Engineer: The target is a response regulator from Verrucomicrobiota.

Target sequence: MNKRKILVIDDEEGFTRLVKLNLEKTGRFEVKAENDALRCLQTARDFQPDLILLDIVMPGKDGGEVLAELQQDLALKDVPVIFLTATVTLKGVEAQGGFIRDMPFLAKPVDPKTLVRRIEEELEHSGR

Starting minibinder: PPLTWHERRQRFYRNIREAGAIRRALKRAGELGEEEVEAIFEGMIDDILAEYARLAEEAEAAQ

Structure prediction before any mutation:
Amino acid sequence: MNKRKILVIDDEEGFTRLVKLNLEKTGRFEVKAENDALRCLQTARDFQPDLILLDIVMPGKDGGEVLAELQQDLALKDVPVIFLTATVTLKGVEAQGGFIRDMPFLAKPVDPKTLVRRIEEELEHSGR
Amino acid sequence: PPLTWHERRQRFYRNIREAGAIRRALKRAGELGEEEVEAIFEGMIDDILAEYARLAEEAEAAQ
Repeated sequence: MNKRKILVIDDEEGFTRLVKLNLEKTGRFEVKAENDALRCLQTARDFQPDLILLDIVMPGKDGGEVLAELQQDLALKDVPVIFLTATVTLKGVEAQGGFIRDMPFLAKPVDPKTLVRRIEEELEHSGR
Repeated sequence: PPLTWHERRQRFYRNIREAGAIRRALKRAGELGEEEVEAIFEGMIDDILAEYARLAEEAEAAQ
């Protein structure tokens, strides 16, 4: 079975390195990290990911801008995206019970088991 | 009828793109400090998450 390709886009090098290590350790994923929002589209074209983890707040371009660029590309527009955030009140939403179960959004820091589960669920729903 | 999984996802993505565009416009205008712009952006994200959660609950309740 071929490993699923995950692109993580986040300007925080320590975070992307940790995500890569945690996901690759499962043996089920090949992970590429991109720390420069201005290079995201080219990196995604070169890597051809099955799923993108995308930080919302980054220097240069925010995650909404990156998403818009990805969605204009015919090869990338259908690649599922899970957003990452350190700052929103997502903790409060999660604490209210499972209405966030399939939300394409995860709070940082993210538990590795939760991250793997959400990636696999998103890939399944997107048909990849 | 409730929105499908795919329709909810597309609506969520559209809303995130629009929030980003608003954030950029606020930065270009230069009338607010960076902290104020980020607080507005965070509020927009919270609203988007709340809407998505509500739509997802409606879809589950309809099954």

Analyst: All structures and binding effects here are computed, not measured.

Engineer: What does p.Arg17Leu do in the binder's first helix?

Analyst: It is predicted to diminish binding relative to the starting design. Arg17 lies against the target's Leu67, Ala68 and Gln71 and hydrogen-bonds to Gln71. Leucine keeps Leu67 and Ala68 but gives up Gln71, while the binder's Tyr13 loses its packing against the target's Val81. The starting design remains the current lead.

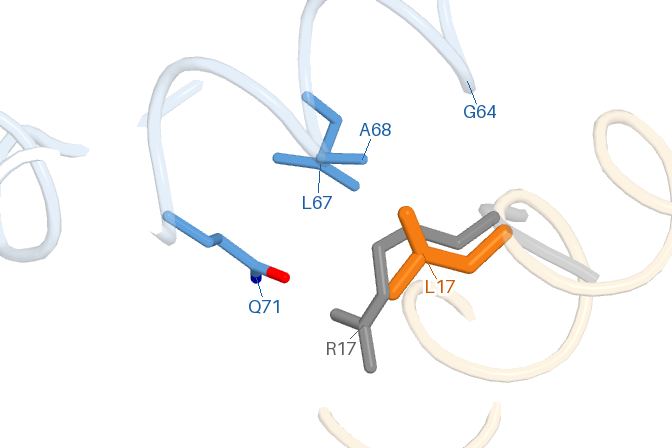
The p.Arg17Leu swap, with the old side chain gray, the new one orange, and target residues including Leu67, Ala68 and Gln71 blue. Each close-up shows one of several predicted models, with close polar atoms joined by dashes; a bond that most other predictions lack is treated as absent in the text.

Engineer: And p.Arg17Ile at the same position?

Analyst: Computed binding goes up, and this candidate becomes the current lead. Isoleucine also touches the target's Leu67 and Ala68 and loses Gln71, so the contacts don't explain why it differs from leucine. Its branching close to the backbone may fit this helical surface better.

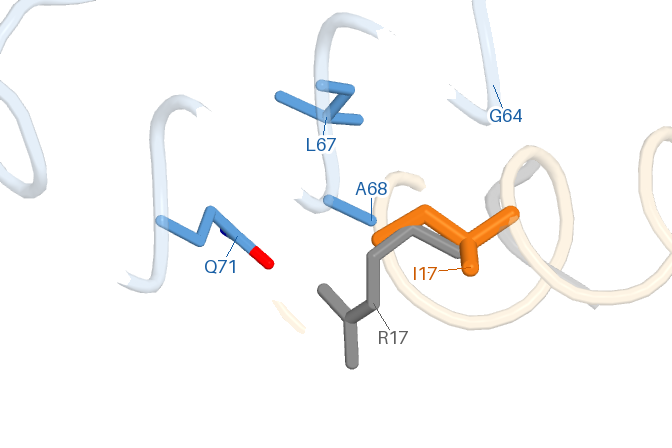
The p.Arg17Ile swap beside target residues Gly64, Leu67, Ala68 and Gln71.

Engineer: How does p.Arg9His + p.Glu42Trp fare, with a swap in each helix?

Analyst: The pair is favored by the calculation, and both swaps join Ile17 in the current lead. His9 stays against the target's Pro104 and replaces a salt bridge to Glu122 with a hydrogen bond. It loses arginine's bond to the target's Asp102 backbone, but also the like-charge encounter with Arg118. On the second helix, Glu42 touches only the target's Thr87, whereas the broad tryptophan ring also covers Ile56, Val57 and Thr85. Less repulsion or more buried surface could help, but neither swap can be credited alone.

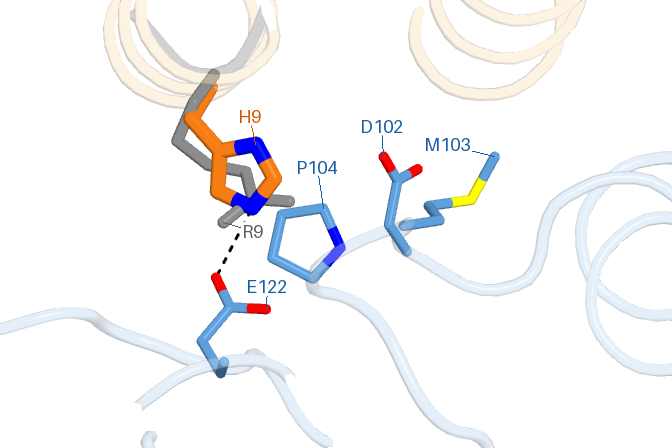
The p.Arg9His swap with target residues Asp102, Pro104 and Glu122.

Engineer: What about p.Leu49Tyr in the second helix?

Analyst: It is expected to reduce affinity, so Leu49 stays. Both side chains meet the target's Met103 and Phe105, but tyrosine trades Lys91 for Leu90, Gly92 and Val93. Meanwhile, binder Asp46 loses its hydrogen bond to target Thr89, and binder Trp42 leaves target Thr87. The larger ring may disturb how its neighbors sit.

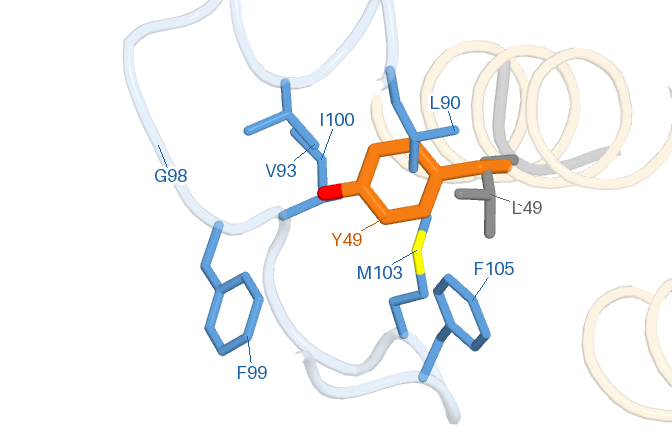
The p.Leu49Tyr swap among target residues Leu90, Val93, Met103 and Phe105.

Engineer: Back in the first helix, what happens with p.Phe12Leu?

Analyst: Computed binding goes down. Phe12 nestles among the target's Phe83, Pro104 and Phe105, and leucine no longer reaches Phe83. The salt bridge from binder Arg8 to target Asp102 also disappears. This aromatic patch probably suits a flat ring better than a smaller, branched side chain.

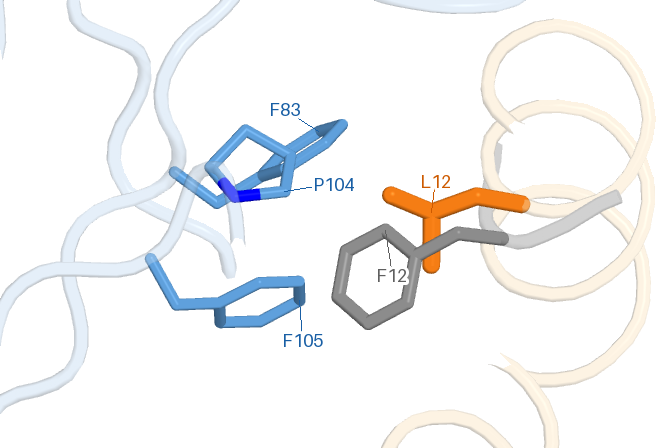
The p.Phe12Leu swap facing target residues Phe83, Pro104 and Phe105.

Engineer: And next door, p.Tyr13Leu?

Analyst: That candidate is strongly disfavored by the calculation. Tyr13 rests against the target's Leu67, Val81, Phe83 and Pro104 and hydrogen-bonds to the Val81 backbone. Leucine retains much of the nonpolar contact but loses Pro104 and has no hydroxyl for the bond. Binder Trp5 and Arg8 lose contacts too. Tyrosine seems to provide a polar anchor within a greasy patch.

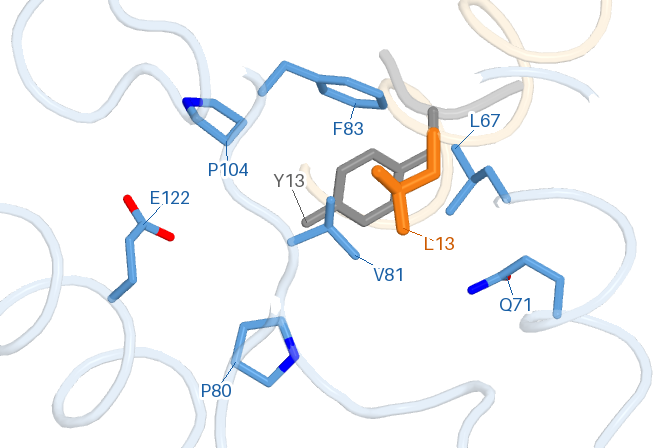
The p.Tyr13Leu swap with target residues Leu67, Val81, Phe83 and Pro104.

Engineer: What does p.Phe12Met give?

Analyst: A large drop in computed binding, so Phe12 stays. Like leucine, methionine keeps the target's Pro104 and Phe105 but misses Phe83. In both candidates, binder Ile16 picks up target Leu67 and Phe105 without making up the difference. Together they suggest that hydrophobicity alone cannot replace the ring's shape.

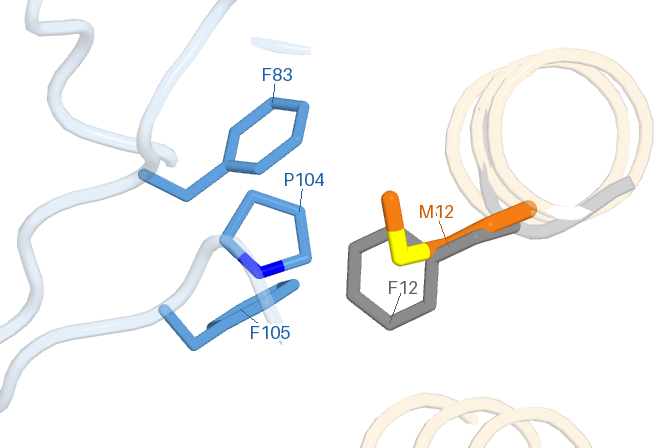
The p.Phe12Met swap near target residues Phe83, Pro104 and Phe105.

Engineer: How does p.Ile17Trp compare with the current lead?

Analyst: It is predicted to diminish binding. In the current lead, Ile17 touches the target's Gly64, Leu67 and Ala68, but tryptophan keeps only Gly64. Its ring may be too bulky to settle against that helix, so a larger residue ends up reaching less of it.

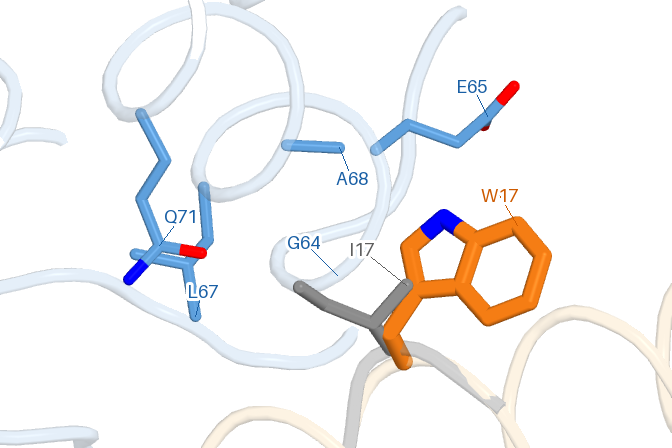
The p.Ile17Trp swap beside target residues Gly64, Leu67 and Ala68.

Engineer: What about p.Phe41Leu in the second helix?

Analyst: Computed binding is essentially unchanged, and the current lead keeps Phe41. Phenylalanine leans on the target's Ile56, while leucine only grazes Ile56 and Val57. This loop contact apparently contributes little, unlike the patch where the same substitution is made at binder position 12.

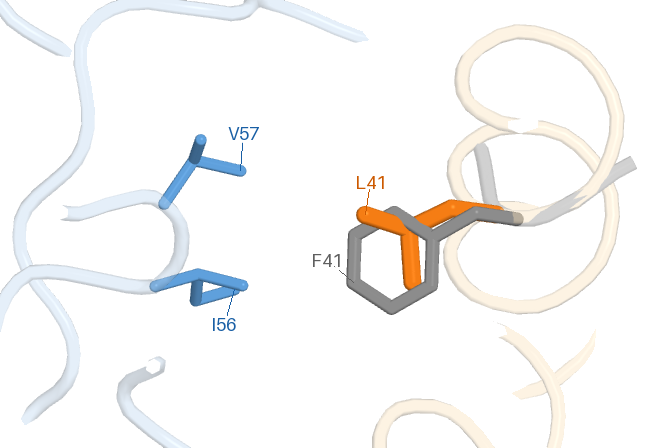
The p.Phe41Leu swap next to target residues Ile56 and Val57.

Engineer: And p.Ile17Glu?

Analyst: It is expected to reduce affinity sharply. Glutamate still reaches the target's Leu67 and Ala68, though not Gly64. A likely cost is holding a carboxylate against nonpolar surface, away from water. The original arginine is charged too, but has a longer hydrocarbon stem and a hydrogen bond to the target's Gln71.

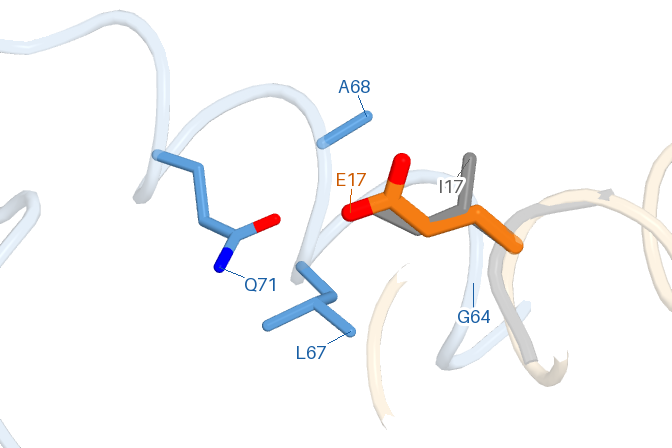
The p.Ile17Glu swap with target residues Gly64, Leu67, Ala68 and Gln71.

Engineer: What comes of p.Ile17Phe + p.Ile45Val?

Analyst: The calculation disfavors the pair, and both isoleucines stay. Phe17 keeps the target's Gly64 and Ala68 but exchanges Leu67 for Glu65. On the second helix, Val45 touches the target's Phe105 just as isoleucine does. Losing Leu67 echoes the tryptophan candidate, though the smaller valine could also contribute.

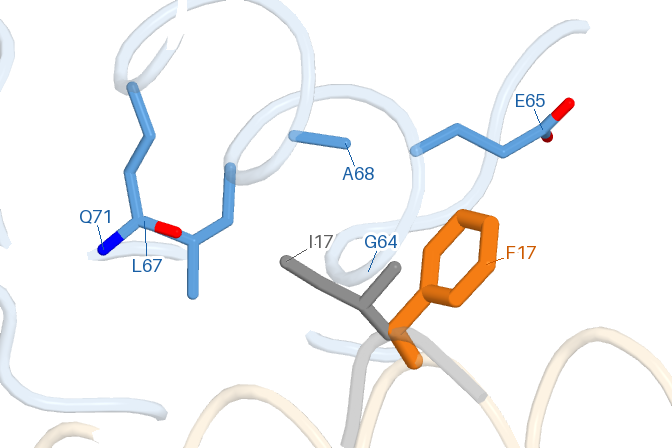
The p.Ile17Phe swap near target residues Gly64, Glu65, Leu67 and Ala68.

Engineer: How does p.His9Ser fare in the first helix?

Analyst: Computed binding falls steeply. Serine loses histidine's hydrogen bond to the target's Glu122 and scarcely brushes Pro104. The binder shifts on the target, and its Arg8 loses the salt bridge to target Asp102. Serine is probably too short to span a site that helps hold the helix in place.

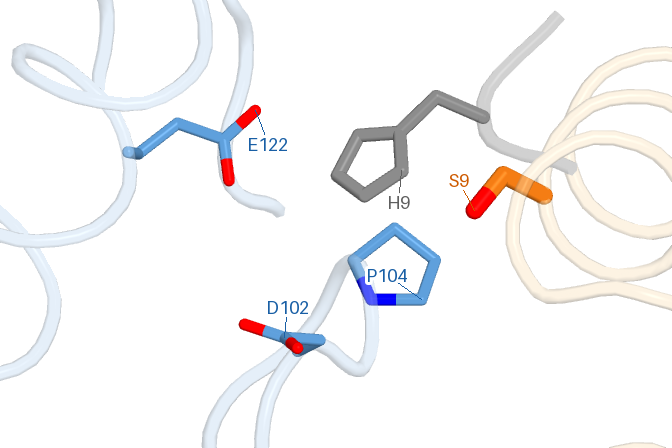
The p.His9Ser swap facing target residues Asp102, Pro104 and Glu122.

Engineer: Further along that helix, what does p.Gly20Ala do?

Analyst: It is predicted to boost binding, and Ala20 enters the current lead. Glycine makes only faint contact with the target's Asp62, and alanine lightly touches both Asp62 and Gly64. Binder Arg24 gains contact with target Asp62, while binder Tyr13 loses target Phe83. These modest changes don't clearly explain the gain. Alanine's greater tendency to form a helix may steady the binder.

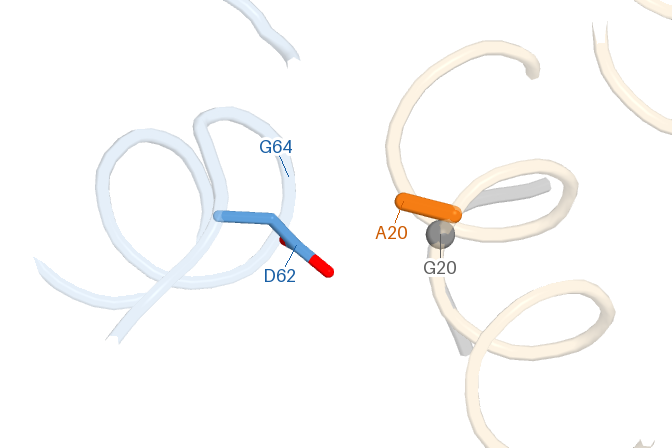
The p.Gly20Ala swap beside target residues Asp62 and Gly64.

Engineer: And p.Ala20Met + p.Arg23Tyr, both in that helix?

Analyst: Computed binding goes down. Met20 makes fuller contact than alanine, reaching the target's Ile56, Asp62 and Gly64. Tyr23, however, gives up arginine's contact with the target's Val57 and finds no stable partner. Binder Gln10 and Glu60 also lose their polar links to target Gln71 and Arg101, respectively. Either swap could be responsible, and neither is kept.

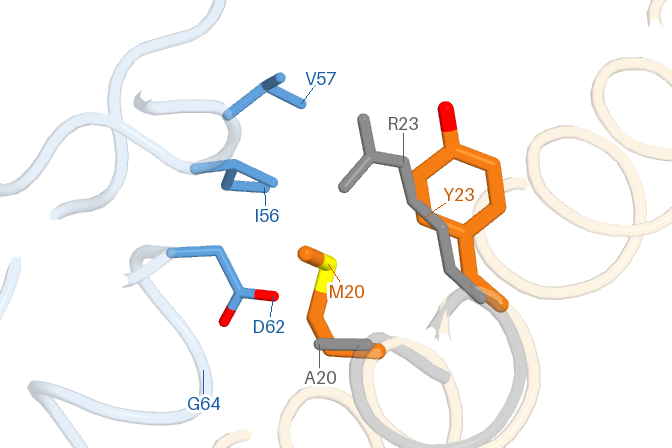
The p.Ala20Met + p.Arg23Tyr swaps with target residues Ile56, Val57, Asp62 and Gly64.

Engineer: What about p.Leu49Phe + p.Ala50Tyr in the second helix?

Analyst: This candidate is disfavored by the calculation. Phe49 meets the same target residues as leucine, Met103 and Phe105, and Tyr50 reaches the target's Lys91 where alanine has no lasting contact. Yet binder Phe12 loses target Phe105, and binder Gln10 and Tyr13 lose target Gln71. The added bulk may unsettle the first helix's fit, but the two swaps can't be separated.

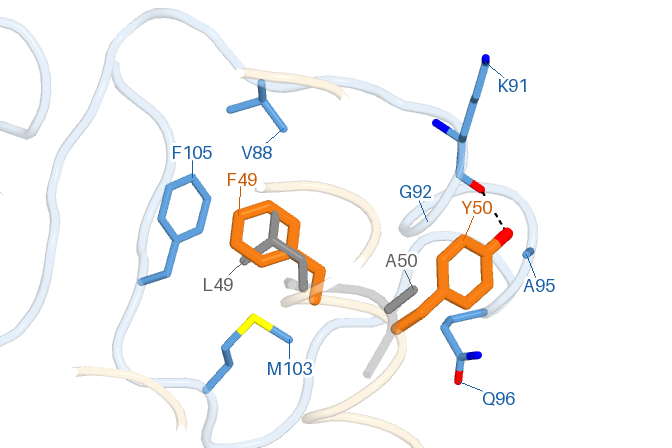
The p.Leu49Phe + p.Ala50Tyr swaps near target residues Lys91, Met103 and Phe105.

Engineer: What happens with p.Tyr52Thr, a little further along?

Analyst: It is expected to reduce affinity. Tyr52 lies along the target loop formed by Asp102, Met103 and Pro104, hydrogen-bonding to both the backbone and side chain of Asp102. Threonine retains only the Met103 contact. It has a hydroxyl too, but presumably lacks the reach to use it here.

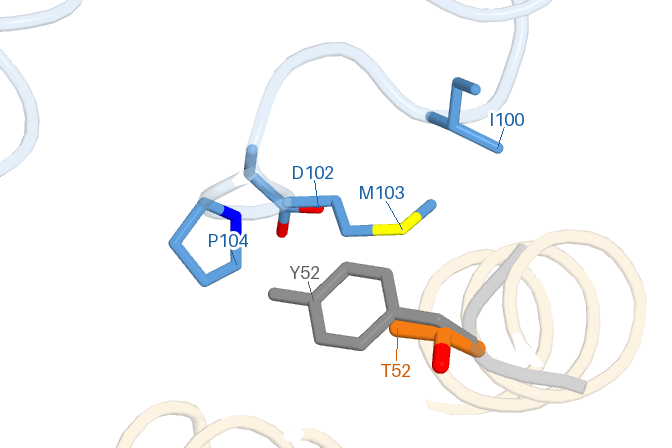
The p.Tyr52Thr swap beside target residues Asp102, Met103 and Pro104.

Engineer: And p.Tyr52Leu?

Analyst: Computed binding declines here as well, so Tyr52 stays. Leucine touches the target's Met103 and Pro104 but loses every interaction with Asp102. Since both replacements share that loss, the likely requirement is a long side chain that combines packing with a polar tip.

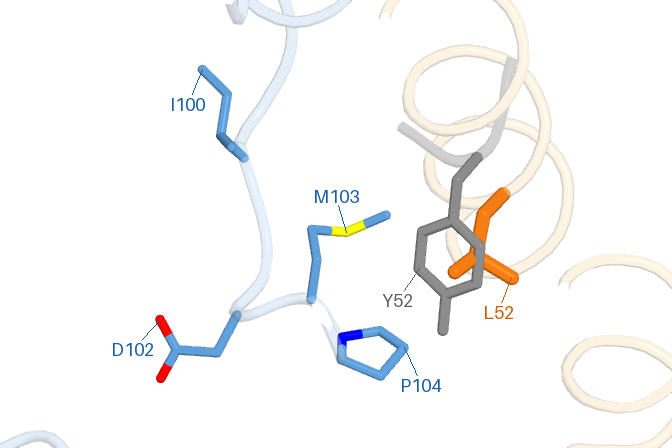
The p.Tyr52Leu swap with target residues Asp102, Met103 and Pro104.

Engineer: How does p.Trp5Tyr + p.Ala20Leu do in the first helix?

Analyst: Together they are predicted to diminish binding. Trp5 spreads over the target's Asp102, Glu122, His125 and Ser126. Tyrosine keeps Asp102 and His125 and hydrogen-bonds to Glu122, but loses Ser126. Leu20 replaces alanine's light touch with packing against the target's Ile56, Asp62, Gly63 and Gly64. As with Met20, extra contact comes without a net gain, but both candidates carry another swap, so crowding at position 20 is only a possibility.

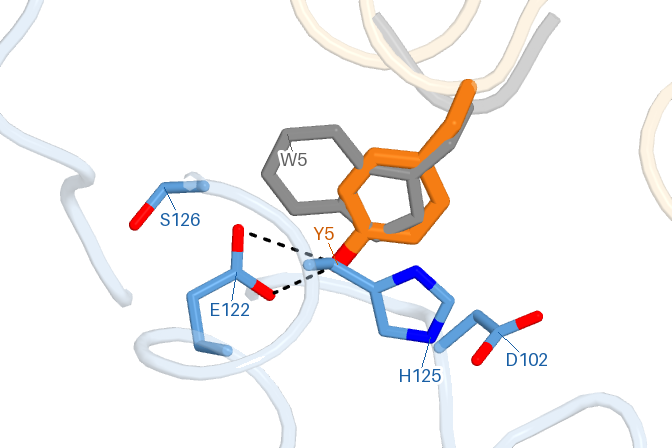
The p.Trp5Tyr swap among target residues Asp102, Glu122, His125 and Ser126.

Engineer: What does p.Arg8Tyr do, in the same helix?

Analyst: The calculation strongly disfavors it, and Arg8 stays. Arginine forms a salt bridge with the target's Asp102, whereas tyrosine makes no persistent target contact. Binder Trp5 also loses target Glu122, and binder Gln10 and Tyr13 lose target Gln71. A neutral ring seems a poor substitute for a positive charge facing this aspartate.

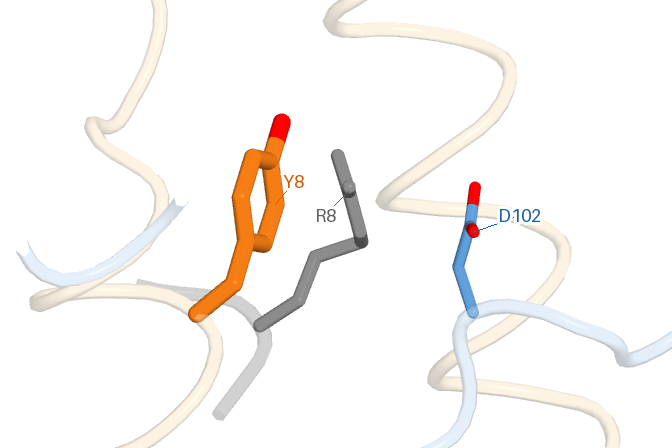
The p.Arg8Tyr swap near target residue Asp102.

Engineer: Which design comes out best overall?

Analyst: The one carrying p.Arg9His + p.Arg17Ile + p.Gly20Ala + p.Glu42Trp. Its computed binding is far better than the starting design's, and its interface is predicted with confidence.

Final sequence: PPLTWHERHQRFYRNIIEAAAIRRALKRAGELGEEEVEAIFWGMIDDILAEYARLAEEAEAAQ

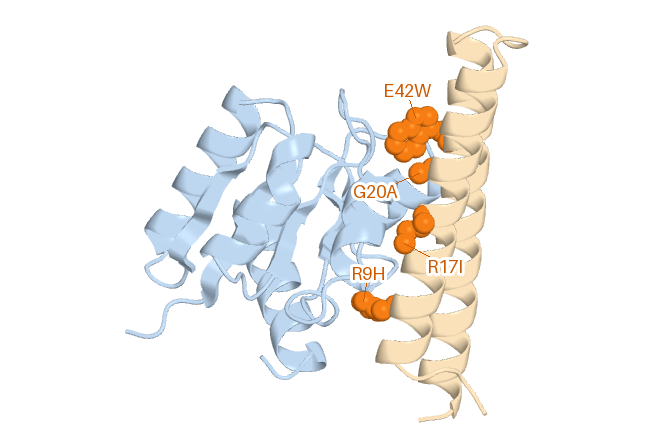
The whole final complex, with the target pale blue, the binder pale orange, and side chains that differ from the start as orange spheres.

Engineer: So what does this target want from a binder?

Analyst: The predictions favor an aromatic center, with binder Phe12 against target Phe83, Pro104 and Phe105, and binder Tyr13 bonded to the target's Val81 backbone. Around it, they favor polar groups with enough reach: binder Arg8 and Tyr52 for target Asp102, and binder His9 for target Glu122.

Elsewhere on the binder, they prefer compact nonpolar residues: isoleucine specifically at 17, alanine over glycine at 20, and leucine over tyrosine at 49. Trp42 belongs to the favored design, though its contribution is not separated from that of His9, while position 41 tolerates leucine.

The predictions argue against removing the rings at binder positions 12, 13 and 52, shrinking His9 to serine, giving up the Arg8 salt bridge, or placing an acid or a bulky ring at 17. They also caution against adding bulk just to reach more of the target, since new contacts here often come with the loss of existing ones.